# Recognizing a strand and an acidic helix on a HicB antitoxin

A site that mixes exposed backbone, nonpolar side chains and carboxylates poses a problem of balance: a partner must cover the nonpolar surface while compensating the polar groups it deprives of water. The target here, a type II toxin-antitoxin system HicB family antitoxin from the Patescibacteria group, presented such a site across a set of strands and a glutamate-rich helix. A 70-residue minibinder met it with its first and third helices.

Target sequence: MPRQRIQFNLPVSILKEGKVFVAYSPAIDISTVGETFEEVQQRFEEAANIFFEETIEHQTFEEALLELGWQKENKRLVPPIVISNQTKLFSLSHDAPTPHA

Starting binder: MSARSRRAQRRRRRRAQLAVSRVLLEGEKTGDPARAVEQVIQVLEENPVPELMRRVLLRLLERFLERMAA

Backbone model:
């Protein structure tokens, strides 16, 4: 029986935290750590592949994917898609907030 | 399920994943698979996670042990 290929486009962010890299995808709630950009990508791909293998094997995990923002469309689960990636400036004042009436 | 309970569970999932990833990274550098197994088991005991996440993390440990045996 031929093996079916399942492919998804996932949002993945890779951040440098000190001397290590952290990869995270909110679509599957998977995080990994690596010492280089290439290593963290390899570790993330391994973890993501295992995640999908487990979800396919146990189709009863539909509720978990829906909780992560996946949607059912035509009896298929569709992952969330990236609309925008931005870095925004935030400024905080040292003054205490004024109580509201 | 309350928002507070969902936040606590999400925190446990993140903690477990990052801890296991660090244990395996260190295990590859030191070449000590027995210690890596002990540490992963301890992480999972201290940070209860849903069955799906537990299986993913244990499969990652299994892949690590296969690489160390090669």
């Amino acid at each position: 029986m031929p093996r079916q290929r399942i492919q998804f486009n996932l949002p993945v962010s890779i951040l440098k935290e000190g001397k290590v890299f952290v990869a995270y995808s909110p679509a599957i709630d998977i995080s990994t750590v690596g010492e280089t950009f290439e290593e963290v990508q390899q570790r993330f791909e391994e973890a993501a592949n295992i995640f999908f293998e487990e979800t396919i094997e146990h189709q009863t995990f539909e509720e978990a994917l829906l909780e992560l923002g996946w949607q059912k469309e035509n009896k298929r689960l569709v992952p969330p898609i990236v609309i925008s990636n931005q870095t925004k400036l935030f400024s905080l004042s040292h003054d205490a907030p004024t109580p509201h009436a | 399920m309350s928002a507070r309970s969902r936040r606590a569970q999400r925190r446990r999932r993140r903690r477990a994943q990052l801890a296991v990833s660090r244990v395996l990274l260190e295990g590859e550098k030191t070449g000590d698979p027995a210690r890596a197994v002990e540490q992963v088991i301890q992480v999972l005991e201290e940070n209860p996670v849903p069955e799906l996440m537990r299986r993913v993390l244990l499969r990652l440990l299994e892949r690590f042990l296969e690489r160390m045996a090669a």

All structures and binding effects described here came from computation, not measurement. Each round edited the best design so far, called the baseline.

## 1. A8E/R14Y/L25I

Given A8E/R14Y/L25I, the variant was expected to surpass the starting design in binding. Binder Leu25 had rested against target Glu35 and Arg43; isoleucine also reached Val33 and Glu39, suggesting that its branched shape better fitted this junction of strand and helix. Binder Arg59 gained a salt bridge to target Glu57, while the other edited positions made little or no contact. No edit was tested alone, and all three entered the baseline.

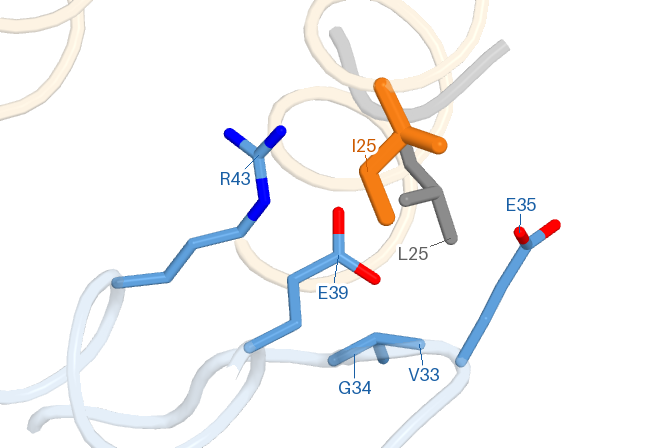
L25I beside target Val33, Glu35, Glu39 and Arg43, with the old side chain gray, the new one orange and target residues blue. Here and below, any dashes link polar atoms that lie close in one sampled model; the text counts only contacts that most of the models share.

## 2. L24S/K29R/L60F/R63E

The L24S/K29R/L60F/R63E variant showed greatly reduced predicted binding and was discarded. No reliable bound arrangement emerged. Binder Leu60 had covered target Glu46, Ala47 and Ile50, and binder Arg63 had paired with target Glu53. Phenylalanine may have crowded that surface, and glutamate may have been repelled by the acidic helix.

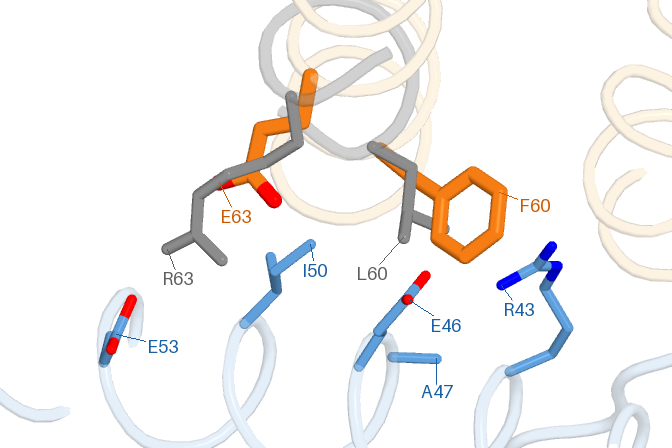
L60F and R63E with target Glu46, Ala47, Ile50 and Glu53.

## 3. L18E/E28H/R63K/R67H

Our model estimated that L18E/E28H/R63K/R67H sharply diminished binding, so the baseline stood. Binder Leu18 had lain across target Ser31, Thr32 and Val33; glutamate instead brought negative charge near target Glu17. The other edits removed salt bridges to target Arg43, Glu53 and Glu46, respectively. Repulsion and lost pairing probably acted together.

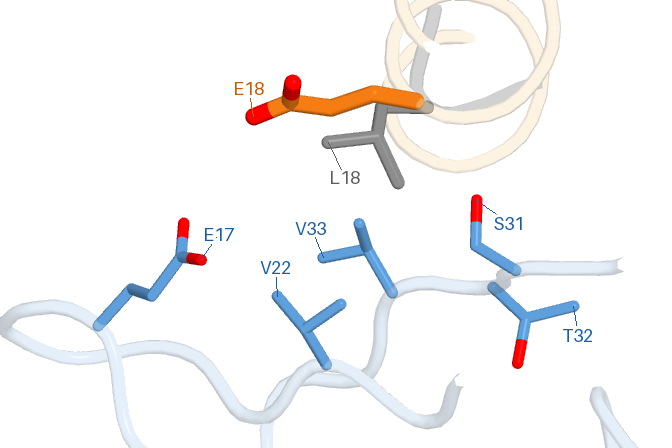
L18E with target Glu17, Ser31, Thr32 and Val33.

## 4. E28D/L60N/R63Y

E28D/L60N/R63Y, applied to the baseline, yielded a looser binder in the model and was dropped. Binder Asp28 still paired with target Arg43, but binder Asn60 covered only target Ile50, a plausible cost of making a nonpolar contact polar. Tyrosine exchanged the salt bridge to target Glu53 for a hydrogen bond, and binder Arg67 lost its bridge to target Glu46.

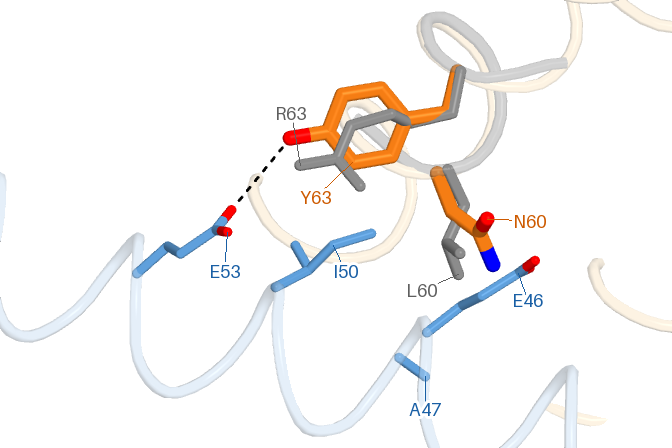
R63Y and L60N with target Glu46, Ala47, Ile50 and Glu53.

## 5. Q17N/L24Q/I25Q/V56F

Given Q17N/L24Q/I25Q/V56F, binding was expected to fall far short of the baseline, which remained in place. Binder Gln25 kept only target Arg43 as a partner, and the shortened binder residue 17 lost its hydrogen bond to the backbone of target Asp29. Binder Phe56 added contacts with target Ile30 and Ala47, yet binder Leu18 and Ser21 no longer packed against target Val33, perhaps because the ring shifted the fit.

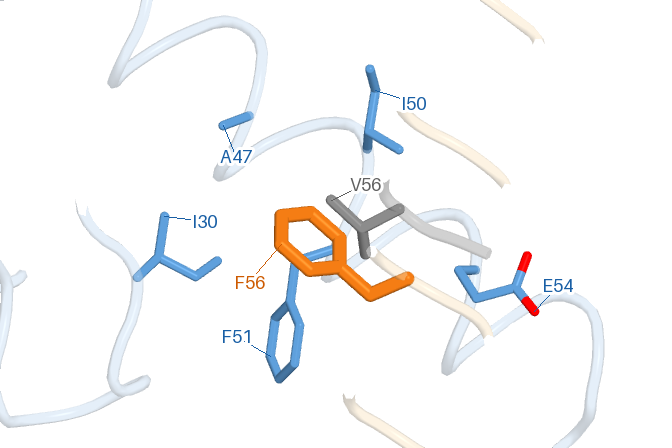
V56F with target Ile30, Ala47, Ile50 and Phe51.

## 6. S21A/I41F/V56I

The S21A/I41F/V56I variant showed improved predicted binding and became the baseline. Binder Ile56 met target Ile50 and Phe51 as valine had, and its extra carbon may have filled this nonpolar patch more snugly. Binder Ala21 gave up a hydrogen bond to the backbone of target Val33, and binder Phe41 lay outside the interface. The contacts did not reveal which edit helped.

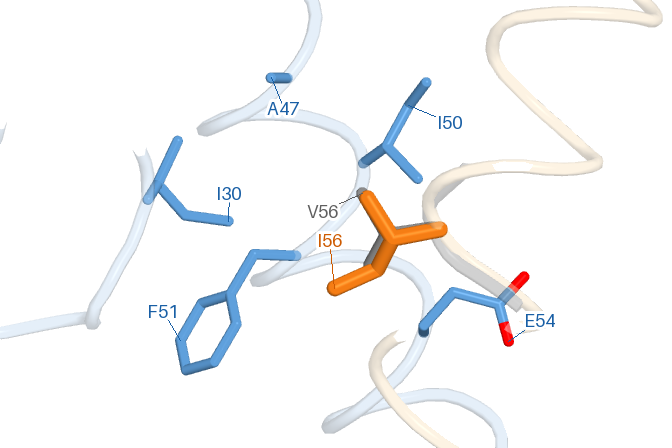
V56I with target Ile30, Ile50 and Phe51.

## 7. Q17L/L18F/R55H

Our model estimated that Q17L/L18F/R55H greatly diminished binding, and none was kept. Binder Gln17 had hydrogen-bonded to the backbone of target Asp29 and Ser31, which a leucine side chain cannot do. Binder His55 stayed against target Glu54 and His58 but lacked arginine's salt bridge. These polar losses may have outweighed the wider reach of binder Phe18, which extended to target Val33.

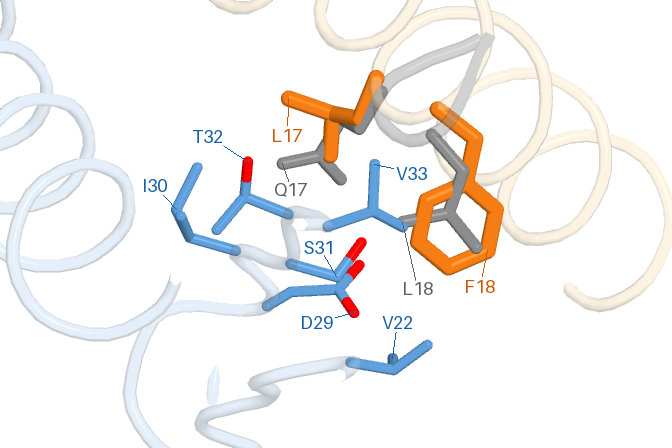
L18F and Q17L with target Asp29, Ile30, Ser31 and Val33.

## 8. L18N/K29F/R63N

L18N/K29F/R63N yielded a binder predicted to be roughly equivalent to the baseline, which was retained. Binder Asn18 hydrogen-bonded to target Ser31 and the Thr32 backbone, and binder Asn63 to target Glu46. These bonds may have offset the lost leucine packing and the lost salt bridges to target Glu35 and Glu53.

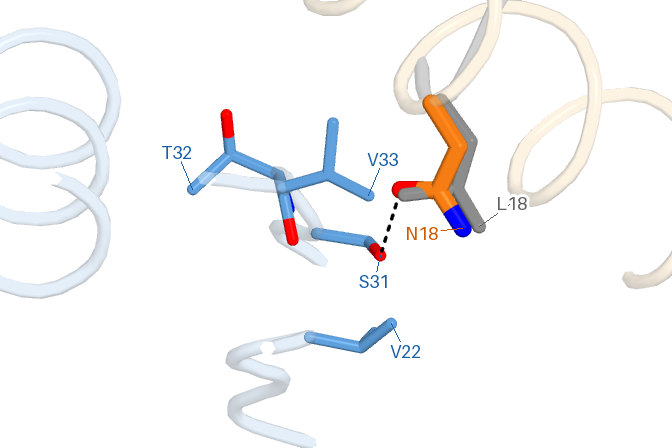
L18N with target Val22, Ser31, Thr32 and Val33.

## 9. R13Q/L52H/R63K

Given R13Q/L52H/R63K, the variant was expected to about equal the baseline in binding, and was not adopted. Binder Gln13 held target Asp29 by a hydrogen bond in place of a salt bridge. Histidine gave up leucine's packing against target Phe51 and Thr55, and lysine lost the bridge to target Glu53 while staying against Glu46 and Ile50. The forfeited contacts thus appeared dispensable here.

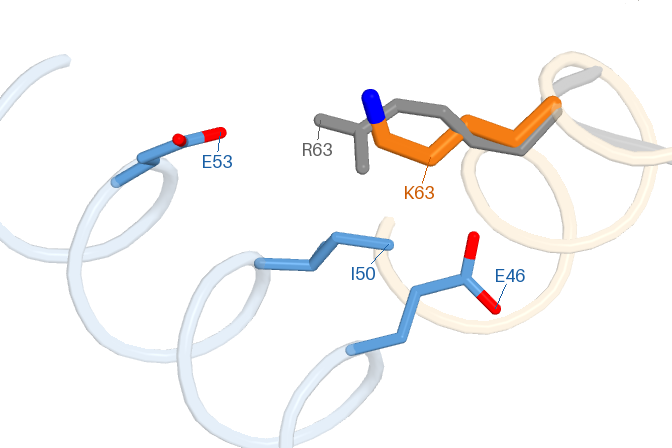
R63K with target Glu46, Ile50 and Glu53.

## 10. Q17L/I56Y/R63N

The Q17L/I56Y/R63N variant showed severely reduced binding in the model and was rejected. It could not be placed on the target with confidence. R63N had been tolerated in round 8, which cast suspicion on the other edits. Leucine could not bond to the target backbone, and a bulky, hydroxyl-bearing tyrosine may have fitted poorly against target Ile50 and Phe51.

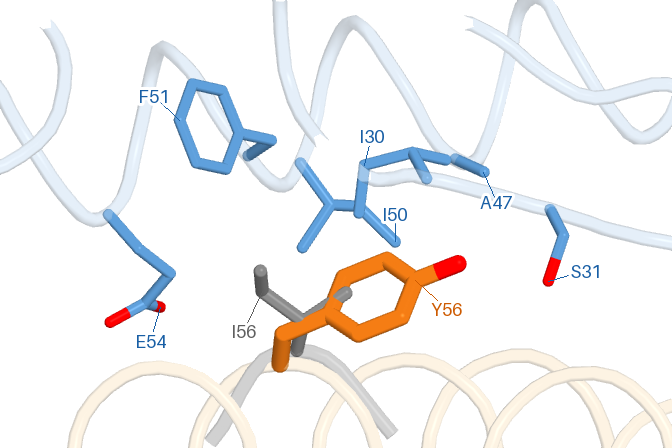
I56Y with target Ile30, Ala47, Ile50 and Phe51.

## 11. I25F/K29Y/R55L/R59M

Our model estimated that I25F/K29Y/R55L/R59M strongly diminished binding, leaving the baseline unchanged. Binder Arg55 had paired with target Glu54, and binder Arg59 with target Glu53, Glu54 and Glu57. Their neutral replacements still touched the helix but could not answer its charge, a likely cause of the decline. Binder Phe25 lost target Glu39 and Arg43, and the bridge to target Glu35 vanished. New packing against target Phe61 did not compensate.

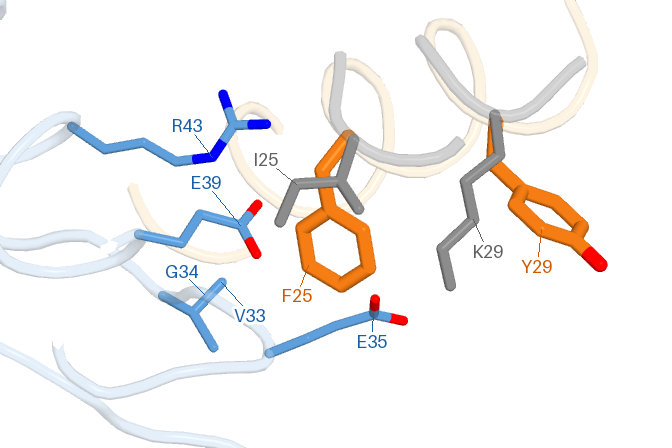
I25F and K29Y with target Val33, Glu35, Glu39 and Arg43.

## 12. A3P/A19L/V43I/P50D

A3P/A19L/V43I/P50D, applied to the baseline, yielded a binder predicted to be tighter, and all four edits were carried forward. None of these positions touched the target steadily, before or after. Binder Arg10, however, gained hydrogen bonds to target Tyr24 and the Pro26 backbone, and settled against target Asp29. The edits may have adjusted the binder's own fold, though the contacts did not show how.

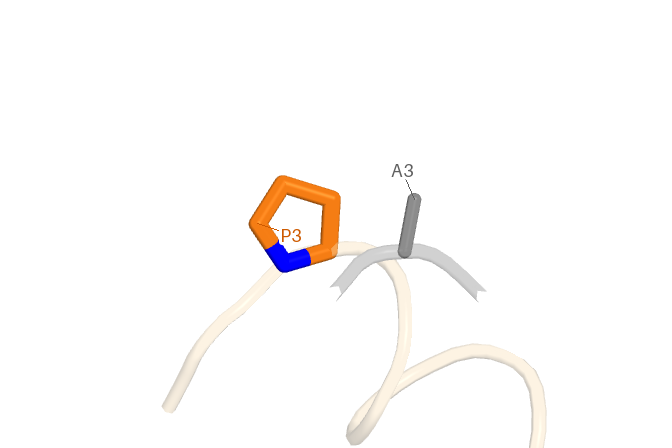
A3P, with no target residue near enough to be drawn.

## 13. R22K/I25A/R55Y/I56M

Given R22K/I25A/R55Y/I56M, the variant was expected to fall short of the baseline in binding, and was set aside. Binder Ala25 only grazed target Glu39 and Arg43, while binder Tyr55 lost the salt bridge to target Glu54 and the contact with His58. These losses probably outweighed the new contacts of lysine with target Val33 and of methionine with target Ile30.

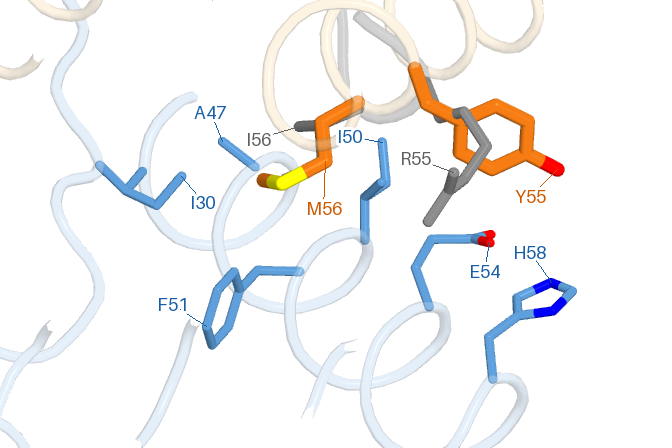
I56M and R55Y with target Ile30, Ile50, Phe51, Glu54 and His58.

## 14. Y14F/R15K/A21S/E28D

The Y14F/R15K/A21S/E28D variant showed essentially unchanged predicted binding and was not kept. Binder Phe14 retained target Ser31 but left Tyr24, and binder Asp28 preserved the bridge to target Arg43. Binder Ser21 restored the hydrogen bond to the backbone of target Val33, which either counted for little or was offset by small losses.

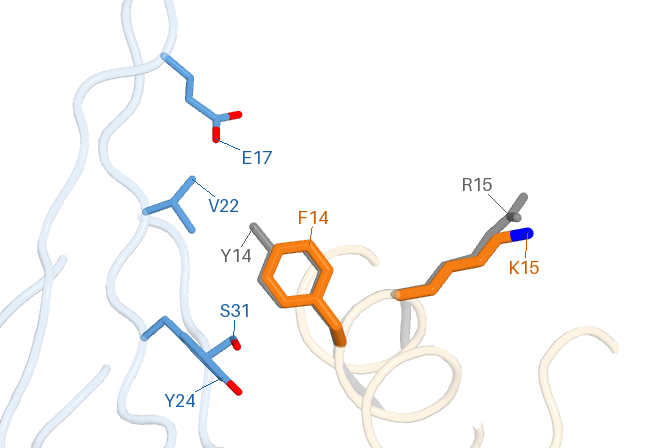
Y14F and R15K with target Glu17, Val22, Tyr24 and Ser31.

## 15. R6K/Q17F/A21G

Our model estimated that R6K/Q17F/A21G did not appreciably change binding, so the baseline stayed. Binder Phe17 lay against target Ile30 and Ser31 without glutamine's hydrogen bonds, while binder Tyr14 gained a hydrogen bond to target Glu17 and contact with Val22. Glutamine's bonds were therefore not indispensable. Aromatic packing, perhaps accommodated by the glycine one turn away, may have compensated where leucine had not.

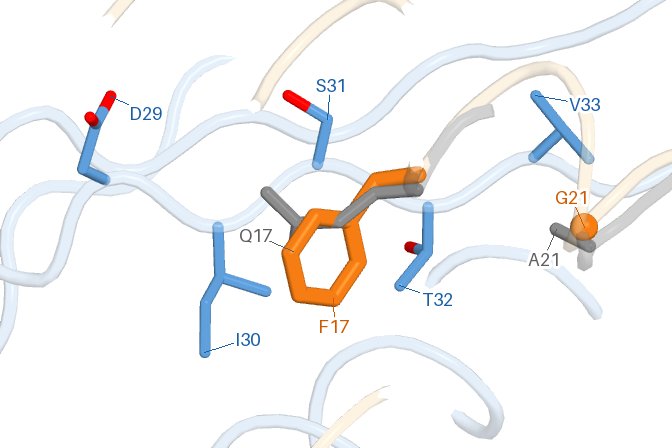
Q17F and A21G with target Asp29, Ile30, Ser31 and Val33.

## 16. Q17E/L18E/L52Y

Q17E/L18E/L52Y yielded a far looser binder in the model and was discarded. Binder Glu17 still bonded to target Ser31 but no longer to the Asp29 backbone, and binder Glu18 merely brushed target Val33. Tyrosine kept target Phe51 but lost Thr55, and binder Arg10 lost the contacts gained in round 12. Carboxylates probably suited these strands poorly, given the nearby target Glu17 and Asp29.

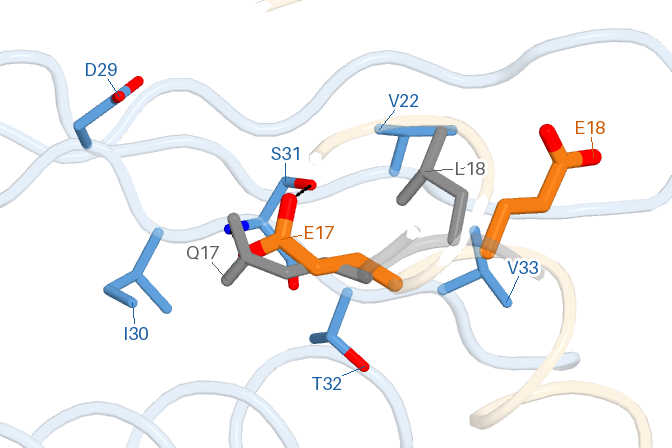
Q17E and L18E with target Asp29, Ile30, Ser31 and Val33.

## 17. E28F/M53V/R59K

Given E28F/M53V/R59K, binding was expected to roughly equal that of the baseline, which was kept. Binder Phe28 lost both an attraction to target Arg43 and a repulsion from target Glu39, which may have cancelled. Valine gave up only marginal contacts. Binder Lys59 lost target Glu53 but still paired with Glu54 and covered Ile50, suggesting that either long cation could serve.

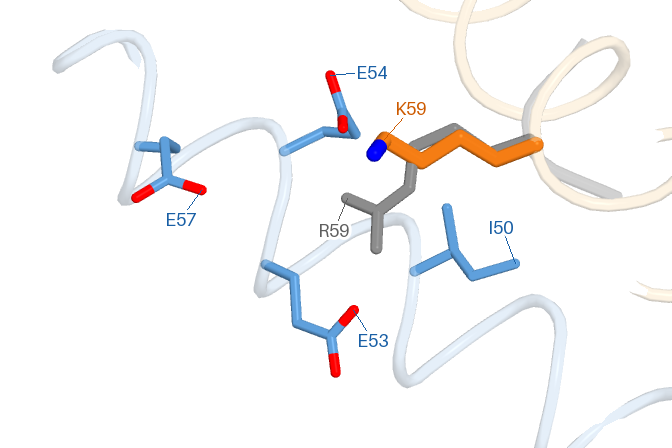
R59K with target Ile50, Glu53, Glu54 and Glu57.

## What the target asked of a binder

The best design came from round 12 and carried A3P/A8E/R14Y/A19L/S21A/L25I/I41F/V43I/P50D/V56I. It was predicted to bind far better than the starting design, through a confidently modelled interface.

Final binder: MSPRSRREQRRRRYRAQLLVARVLIEGEKTGDPARAVEQVFQILEENPVDELMRRILLRLLERFLERMAA

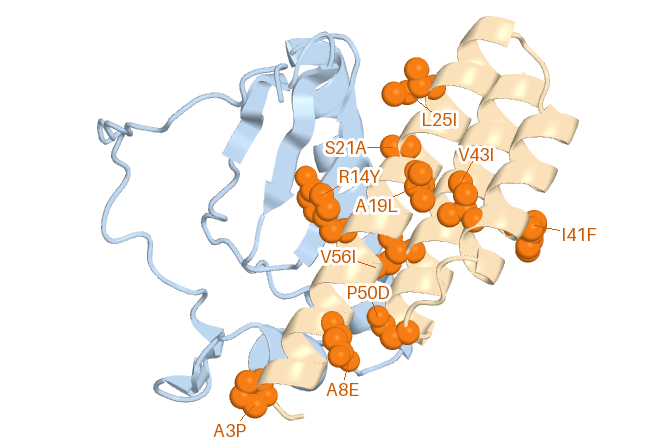
The final complex, with the target pale blue, the binder pale orange and side chains that differ from the start as orange spheres.

Because edits always came in groups, preferences at single positions remained inferences. The predictions favored medium-sized aliphatic side chains on the binder: Ile25 between target Val33 and Arg43, Ile56 on target Ile50 and Phe51, and Leu60 over target Ala47 and Ile50. Beside these, they favored long cations facing target Glu54, with arginine at binder position 55 and arginine or lysine at 59.

Along the target's strands, the predictions favored binder Arg10 reaching target Tyr24 and Asp29, together with neutral residues able to pack or hydrogen-bond. These were glutamine at binder position 17 (or phenylalanine, seen alongside Gly21) and leucine or asparagine at 18. Binder positions 13, 21, 28, 29, 52 and 63 appeared more forgiving.

The changes to avoid were those that accompanied weaker predicted binding: glutamate at binder position 17 or 18, leucine at 17, aromatic rings at 56 or 60, loss of positive charge at 55 or 59, and small, polar or aromatic replacements for Ile25.